# Designing a minibinder for a dTDP-4-dehydrorhamnose 3,5-epimerase family protein

Target, from the Terrabacteria group: METRELKIEGAFAFTPPVFKDSRGLFSSPYQGHAFEAALGKPLFPVRQVSHNLSAPGVLRGIHYSATPPGTAKYVYCPKGRVQDFLIDLRVGSPTFGTSETAELDEANCGPFYLPVGVGHAFMAME

Starting binder: REDEIDREMEDFLRELARVLRRYGVEAEDLEDFLVHFRGFSSREKRRVLREMRRLARAIVEALARRQQ

The site is mostly beta strand with adjoining loops. The binder's third helix lies along target Phe85, Ile87, Phe96 and Ser99, its second helix reaches target Tyr64 and Leu89, and a loop touches target Leu59. Mutations are always in the binder, and target residues are labelled as such.

All structures and binding outcomes here are computer predictions, not measurements.

## Val25→Ala/Ile59→Met

Loop residue Val25 rests on target Leu59, while Ile59, in the third helix, touches target Leu59 and Phe85. The modelled interaction gets stronger, and both mutations are carried forward. Ala25 only grazes the target, and Met59 keeps both partners. Flexible methionine may fit better, but either mutation could be responsible.

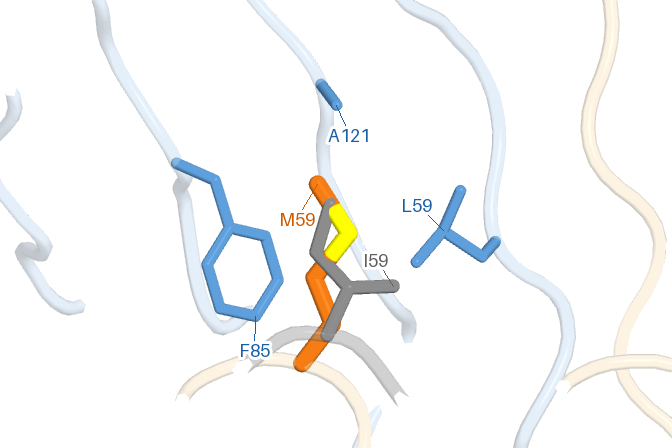
Ile59→Met with target Leu59, Phe85 and Ala121; old side chains are gray, new ones orange and target residues blue. These views use one predicted model apiece and draw its polar contacts as dashes; some don't hold up in repeat predictions, and the text doesn't count them.

## Glu26→Thr/Glu44→Met

Glu26, in the binder's strand, brushes target Leu59 and Arg60. Glu44, in the third helix, lies against target Val91 and Phe96. The pair is predicted to be tolerated but is not kept. Thr26 forms a backbone hydrogen bond with target Leu59, and Met44 keeps the same partners, apparently gaining little from being nonpolar.

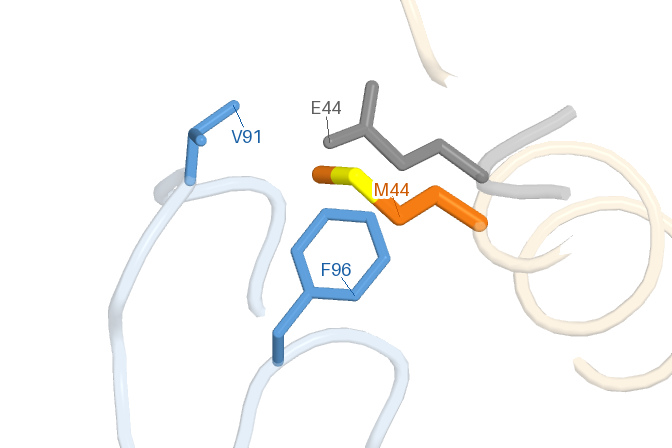
Glu44→Met beside target Val91 and Phe96.

## Glu28→Ser/Leu55→Asn

Strand residue Glu28 has a salt bridge to target Arg60 and backbone bonds to target Gly61 and Ile62. Leu55, in the third helix, covers target Phe85, Ile87 and Ser99. This design scores below the best design so far. Ser28 retains only the backbone bonds, and Asn55 trades its packing for a hydrogen bond to target Ser99. Uncovering the hydrophobic patch is a plausible cost.

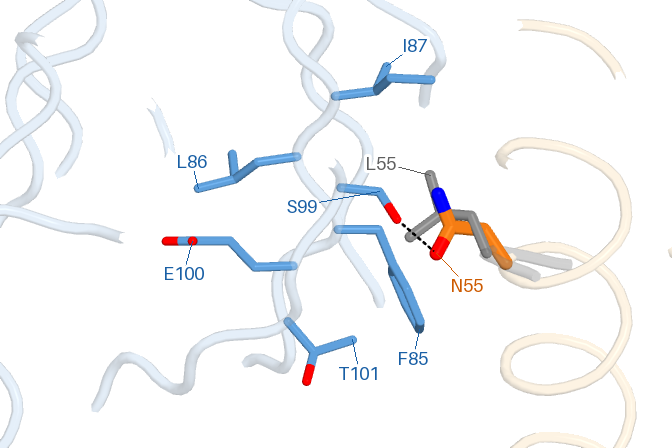
Leu55→Asn with target Phe85, Ile87, Ser99 and their neighbours.

## Glu26→Tyr/Arg54→Asn

Glu26 has only its light contacts, and Arg54, in the third helix, just reaches target Ser99. Predicted binding is about unchanged, so neither mutation is adopted. Tyr26 hydrogen-bonds to target Arg60, while Asn54 has no lasting contact. Arg54 seems to contribute little.

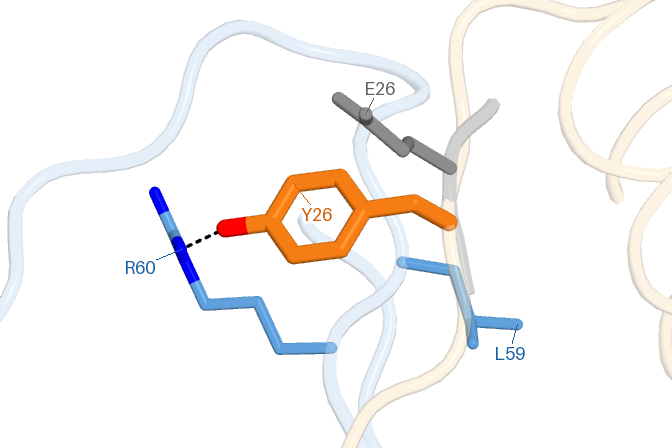
Glu26→Tyr near target Leu59 and Arg60.

## Glu26→Tyr/Glu44→Asp

Tyrosine again replaces the lightly engaged Glu26, now with a shortening of Glu44, which spans target Val91 and Phe96. The design scores level with the best design so far, which stays. Tyr26 merely skims the surface, and Asp44 touches only target Phe96, suggesting that this position can spare its other contact.

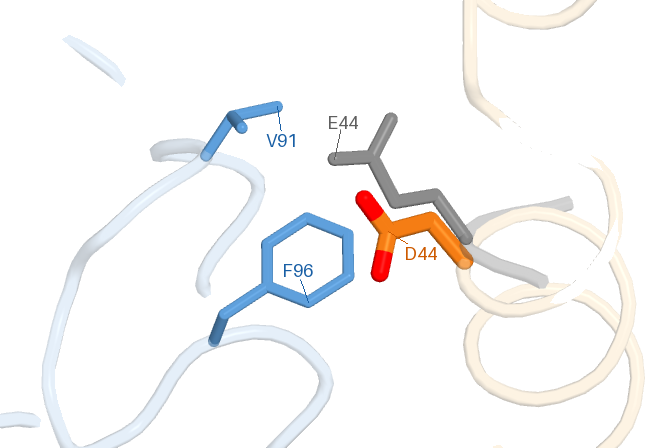
Glu44→Asp beside target Val91 and Phe96.

## Glu26→Phe/Leu55→Ile

Glu26 sits at the edge of target Leu59 and Arg60, and Leu55 over target Phe85, Ile87 and Ser99. These mutations are predicted to be tolerated, without earning a place. Phe26 makes a backbone bond to target Leu59. Ile55 preserves leucine's contacts, probably because it is similarly sized and hydrophobic.

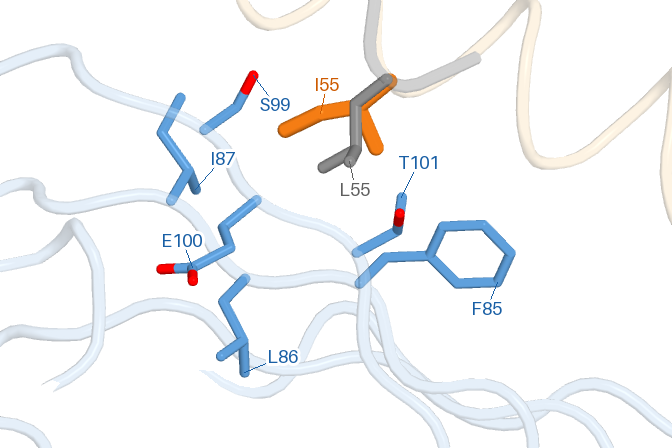
Leu55→Ile with target Phe85, Ile87, Ser99 and their neighbours.

## Glu44→Asp/Glu51→Asp

Glu44 contacts target Val91 and Phe96. Glu51, further along the same helix, touches target Gly97 and hydrogen-bonds to both backbone and side chain of target Ser99. The modelled interaction gets weaker. Asp44 again loses target Val91, and Asp51 loses the side-chain bond. Since Asp44 was tolerated earlier, suspicion falls on Asp51, which may hold its charge in a less suitable spot.

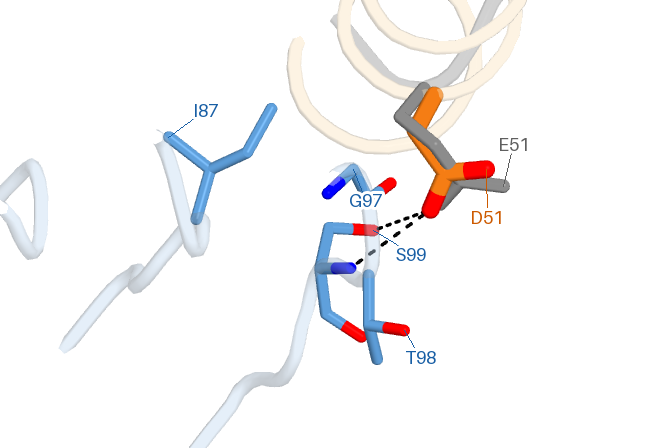
Glu51→Asp with target Ile87, Gly97, Thr98 and Ser99.

## Phe33→Leu/Glu51→Asn

Phe33, in the second helix, leans on target Leu89, while Glu51 bonds to target Ser99. Predicted binding holds roughly steady, and the pair is set aside. Leu33 still reaches target Leu89, and Asn51 hydrogen-bonds with target Gly97 and Ser99. A short side chain seems workable here if it is a neutral amide.

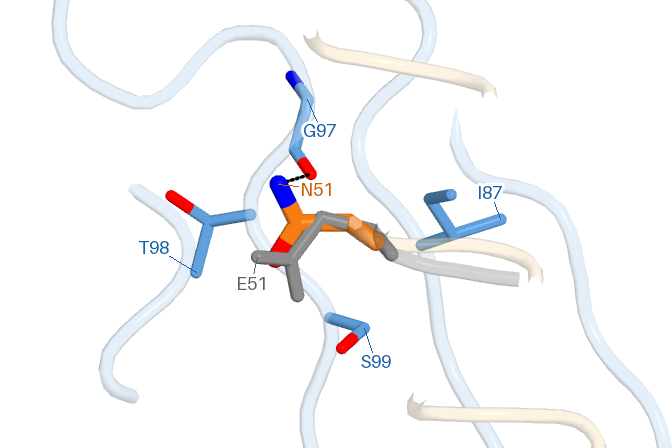
Glu51→Asn with target Ile87, Gly97, Thr98 and Ser99.

## Leu55→Arg/Arg66→Ala

Leu55 covers target Phe85 and Ile87. Arg66, near the binder's C-terminus, lies against target Pro56, Gly57 and Met125. Together the mutations are predicted to be damaging. Arg55 leaves the hydrophobic patch for target Ser99 and Glu100, and Ala66 barely reaches target Gly57. Lost packing at either position could explain it.

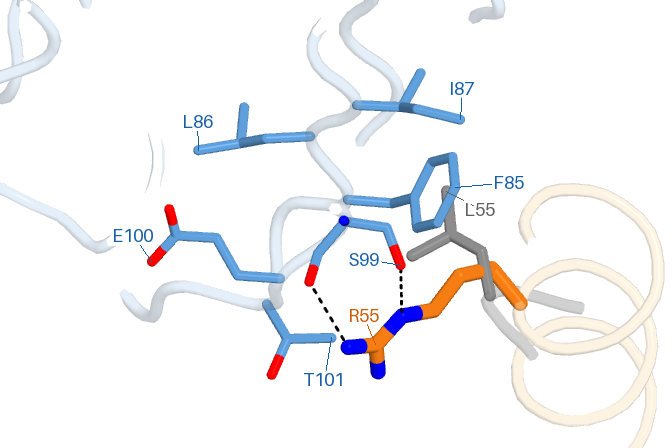
Leu55→Arg with target Phe85, Ile87, Ser99 and Glu100.

## Glu44→Gln/Val48→Asn

Glu44 touches target Val91 and Phe96, and Val48, one helical turn on, sits against target Leu89 and Phe96. This design scores below the best design so far. Its placement is too uncertain to read contacts from. Position 44 has accepted other residues, so polar Asn48 facing hydrophobic side chains is the likelier problem.

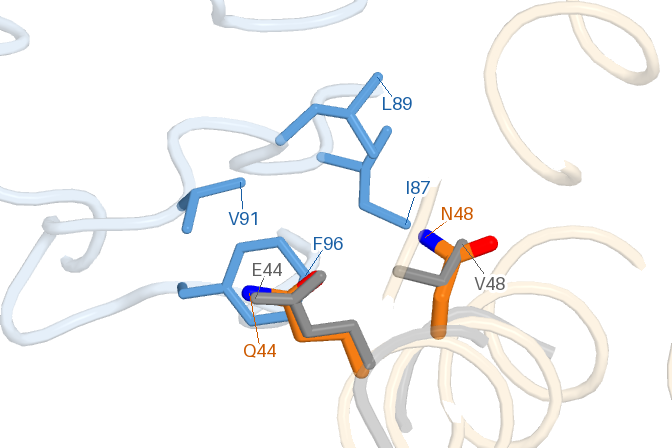
Glu44→Gln/Val48→Asn with target Ile87, Leu89, Val91 and Phe96.

## Ala25→Met

Ala25 makes glancing contact with target Gly57 and Leu59. Methionine is predicted to be tolerated, and alanine stays. Met25 packs against target Gly57, Val58 and Met123, and new backbone bonds form along the binder's strand. Losses elsewhere, including Arg66's contacts with target Pro56 and Gly57, may offset this.

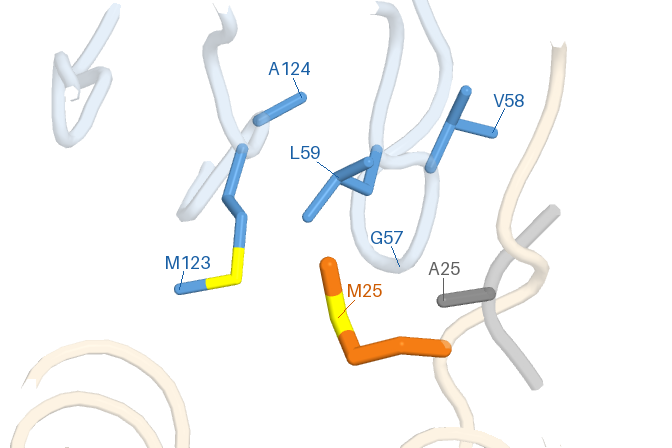
Ala25→Met with target Gly57, Val58, Leu59 and Met123.

## Glu28→Val

Glu28 supplies the salt bridge to target Arg60 and backbone bonds to target Gly61 and Ile62. The modelled interaction hardly changes, and glutamate is retained. Val28 only brushes the target, while Glu26 gains a backbone bond to target Leu59. The salt bridge appears dispensable.

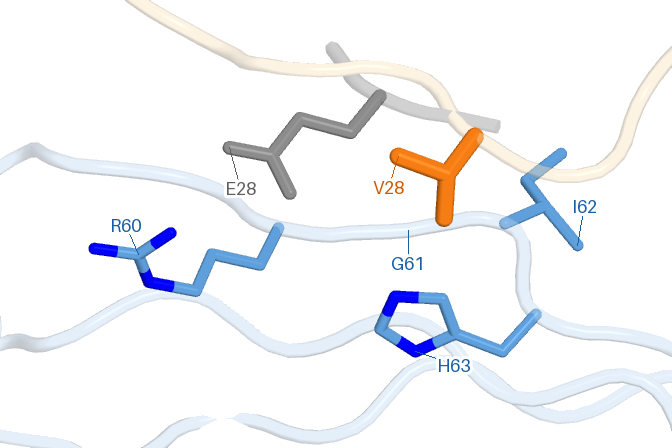
Glu28→Val with target Arg60, Gly61, Ile62 and His63.

## Glu51→Gln

Glu51 touches target Gly97 and hydrogen-bonds to target Ser99. Its amide counterpart scores about the same and is not taken up. Gln51 preserves the bonds to the serine's backbone and side chain, suggesting that the charge is unnecessary.

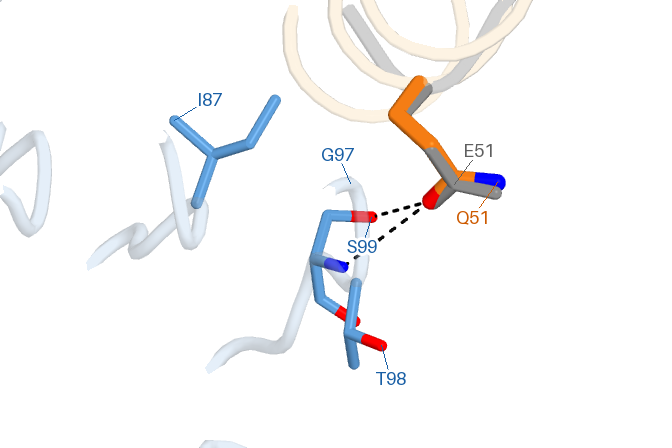
Glu51→Gln with target Ile87, Gly97, Thr98 and Ser99.

## Glu28→Ser/Phe40→Lys

Glu28 pairs with target Arg60, and loop residue Phe40 rests on target Leu89 and Val91. The modelled interaction gets weaker. Ser28 keeps only a backbone bond to target Gly61, and Lys40 shifts to target Phe96. Losing the aromatic packing probably hurts, though Ser28 has now appeared in both this and an earlier weaker design.

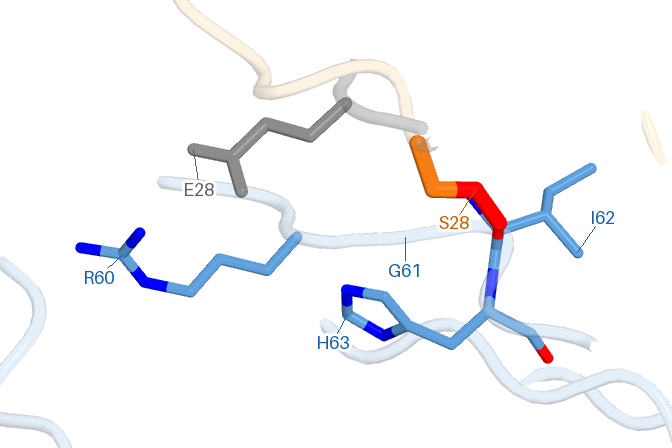
Glu28→Ser with target Arg60, Gly61, Ile62 and His63.

## Arg66→Leu

Arg66 stretches across target Pro56, Gly57 and Met125. Leucine is predicted to be advantageous and joins the best design so far. Leu66 contacts only target Met125, while the binder's Ala62 gains target Met123. A nonpolar side chain with some bulk may suit these methionines better than a charged one.

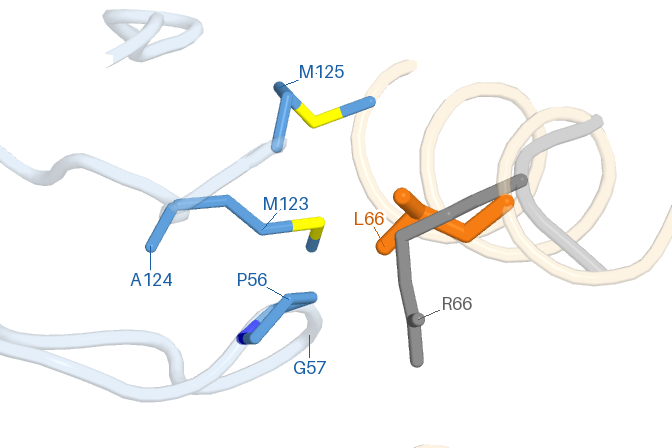
Arg66→Leu with target Pro56, Gly57, Met123 and Met125.

## Glu51→Leu/Leu63→Val

Glu51 hydrogen-bonds to target Ser99, and Leu63, late in the third helix, touches target Gly57 and Met123. The result scores below the best design so far. Leu51 retains only target Gly97, and Val63 only target Met123. Leucine's side chain cannot hydrogen-bond, which is the likely cost, although the mutations are not separated.

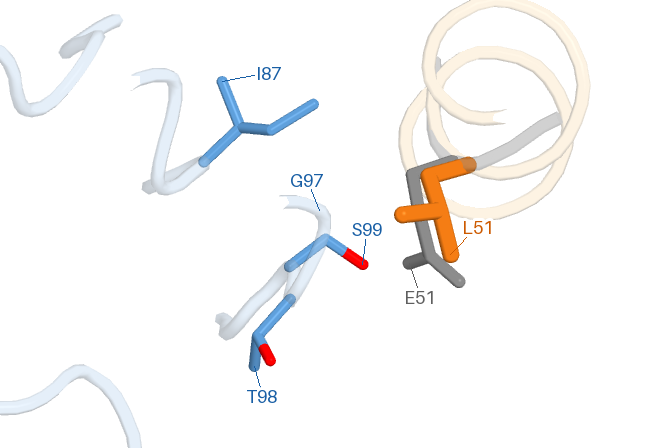
Glu51→Leu with target Ile87, Gly97, Thr98 and Ser99.

## Glu26→Val/Leu63→Ala

Glu26 now grazes only target Leu59, and Leu63 lies against target Gly57 and Met123. The modelled interaction gets much stronger, and both mutations are kept. Val26 forms backbone bonds with target Gly57 and Leu59, Glu28 adds one to target Leu59, and Ala63 still touches target Met123.

Valine favors strands, and alanine may give the strand room to settle. Neither is tested alone, and similar bonds accompanied Met25 without a gain, so they are not the whole explanation.

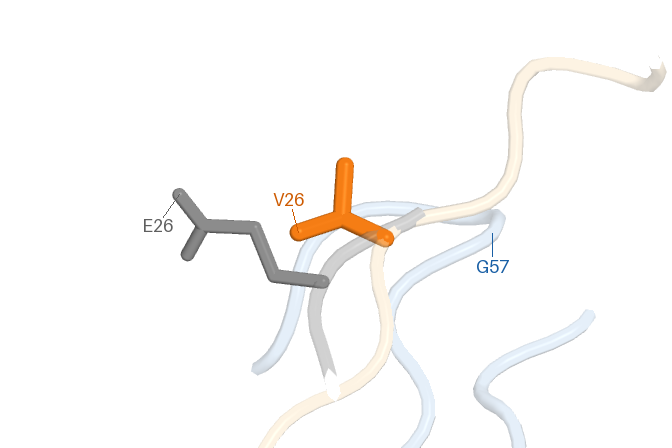
Glu26→Val beside target Gly57.

## Leu30→Lys/Asp32→Gly

Loop residue Leu30 packs against target Leu59 and has a backbone bond to target Gly61. Asp32, in the second helix, touches target His63. The pair is predicted to be severely damaging and is discarded. Neither new residue holds a contact, and Glu28 loses its backbone bonds to target Leu59 and Gly61. Lysine may remove a hydrophobic anchor, while glycine may loosen the helix.

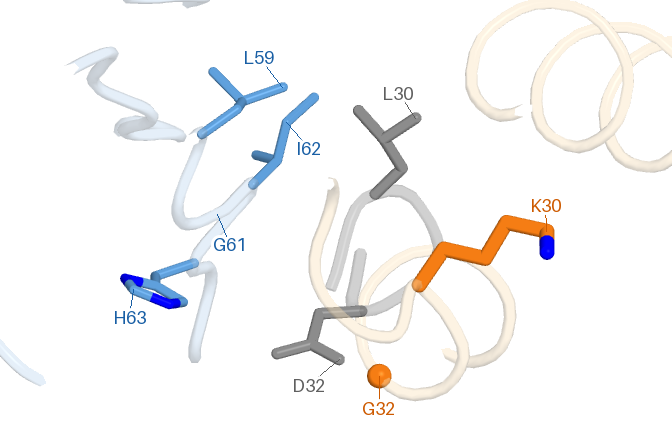
Leu30→Lys/Asp32→Gly with target Leu59, Gly61, Ile62 and His63.

## What this target wants from a binder

The best design overall carries Val25→Ala/Glu26→Val/Ile59→Met/Leu63→Ala/Arg66→Leu. It scores far above the start, with a confidently predicted interface.

Final binder: REDEIDREMEDFLRELARVLRRYGAVAEDLEDFLVHFRGFSSREKRRVLREMRRLARAMVEAAARLQQ

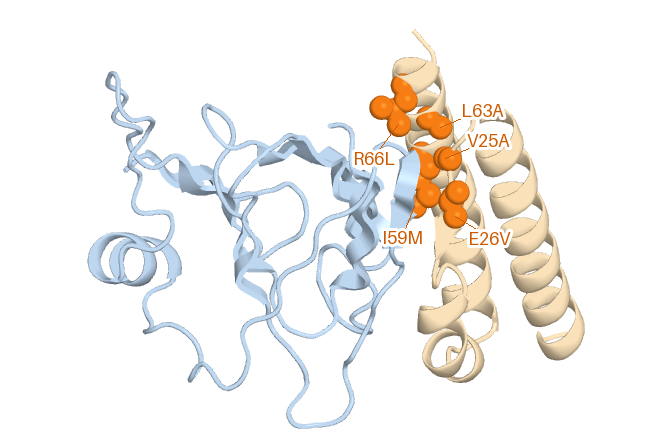
The final complex, with the target pale blue, the binder pale orange and side chains that differ from the start as orange spheres.

The predictions favor backbone pairing between binder positions 26 to 30 and target Gly57 to Ile62, with Val26 in the strand, a small Ala63 nearby, and Leu30 and Asp32 preserved.

They also favor hydrophobic side chains on hydrophobic surface: Phe40 and Val48 against target Leu89 and Phe96, leucine or isoleucine at 55 over target Phe85 and Ile87, Met59 against target Leu59 and Phe85, and Leu66 at target Met125. Position 51 does best with glutamate, glutamine or asparagine bonding to target Ser99. Positions 44 and 54 look permissive, and the salt bridge to target Arg60 optional.

The choices to avoid are polar or charged replacements at 30, 40, 48 and 55, glycine at 32, aspartate or leucine at 51, and possibly serine at 28 and alanine at 66. Each comes from a paired mutation, so the individual blame remains an inference.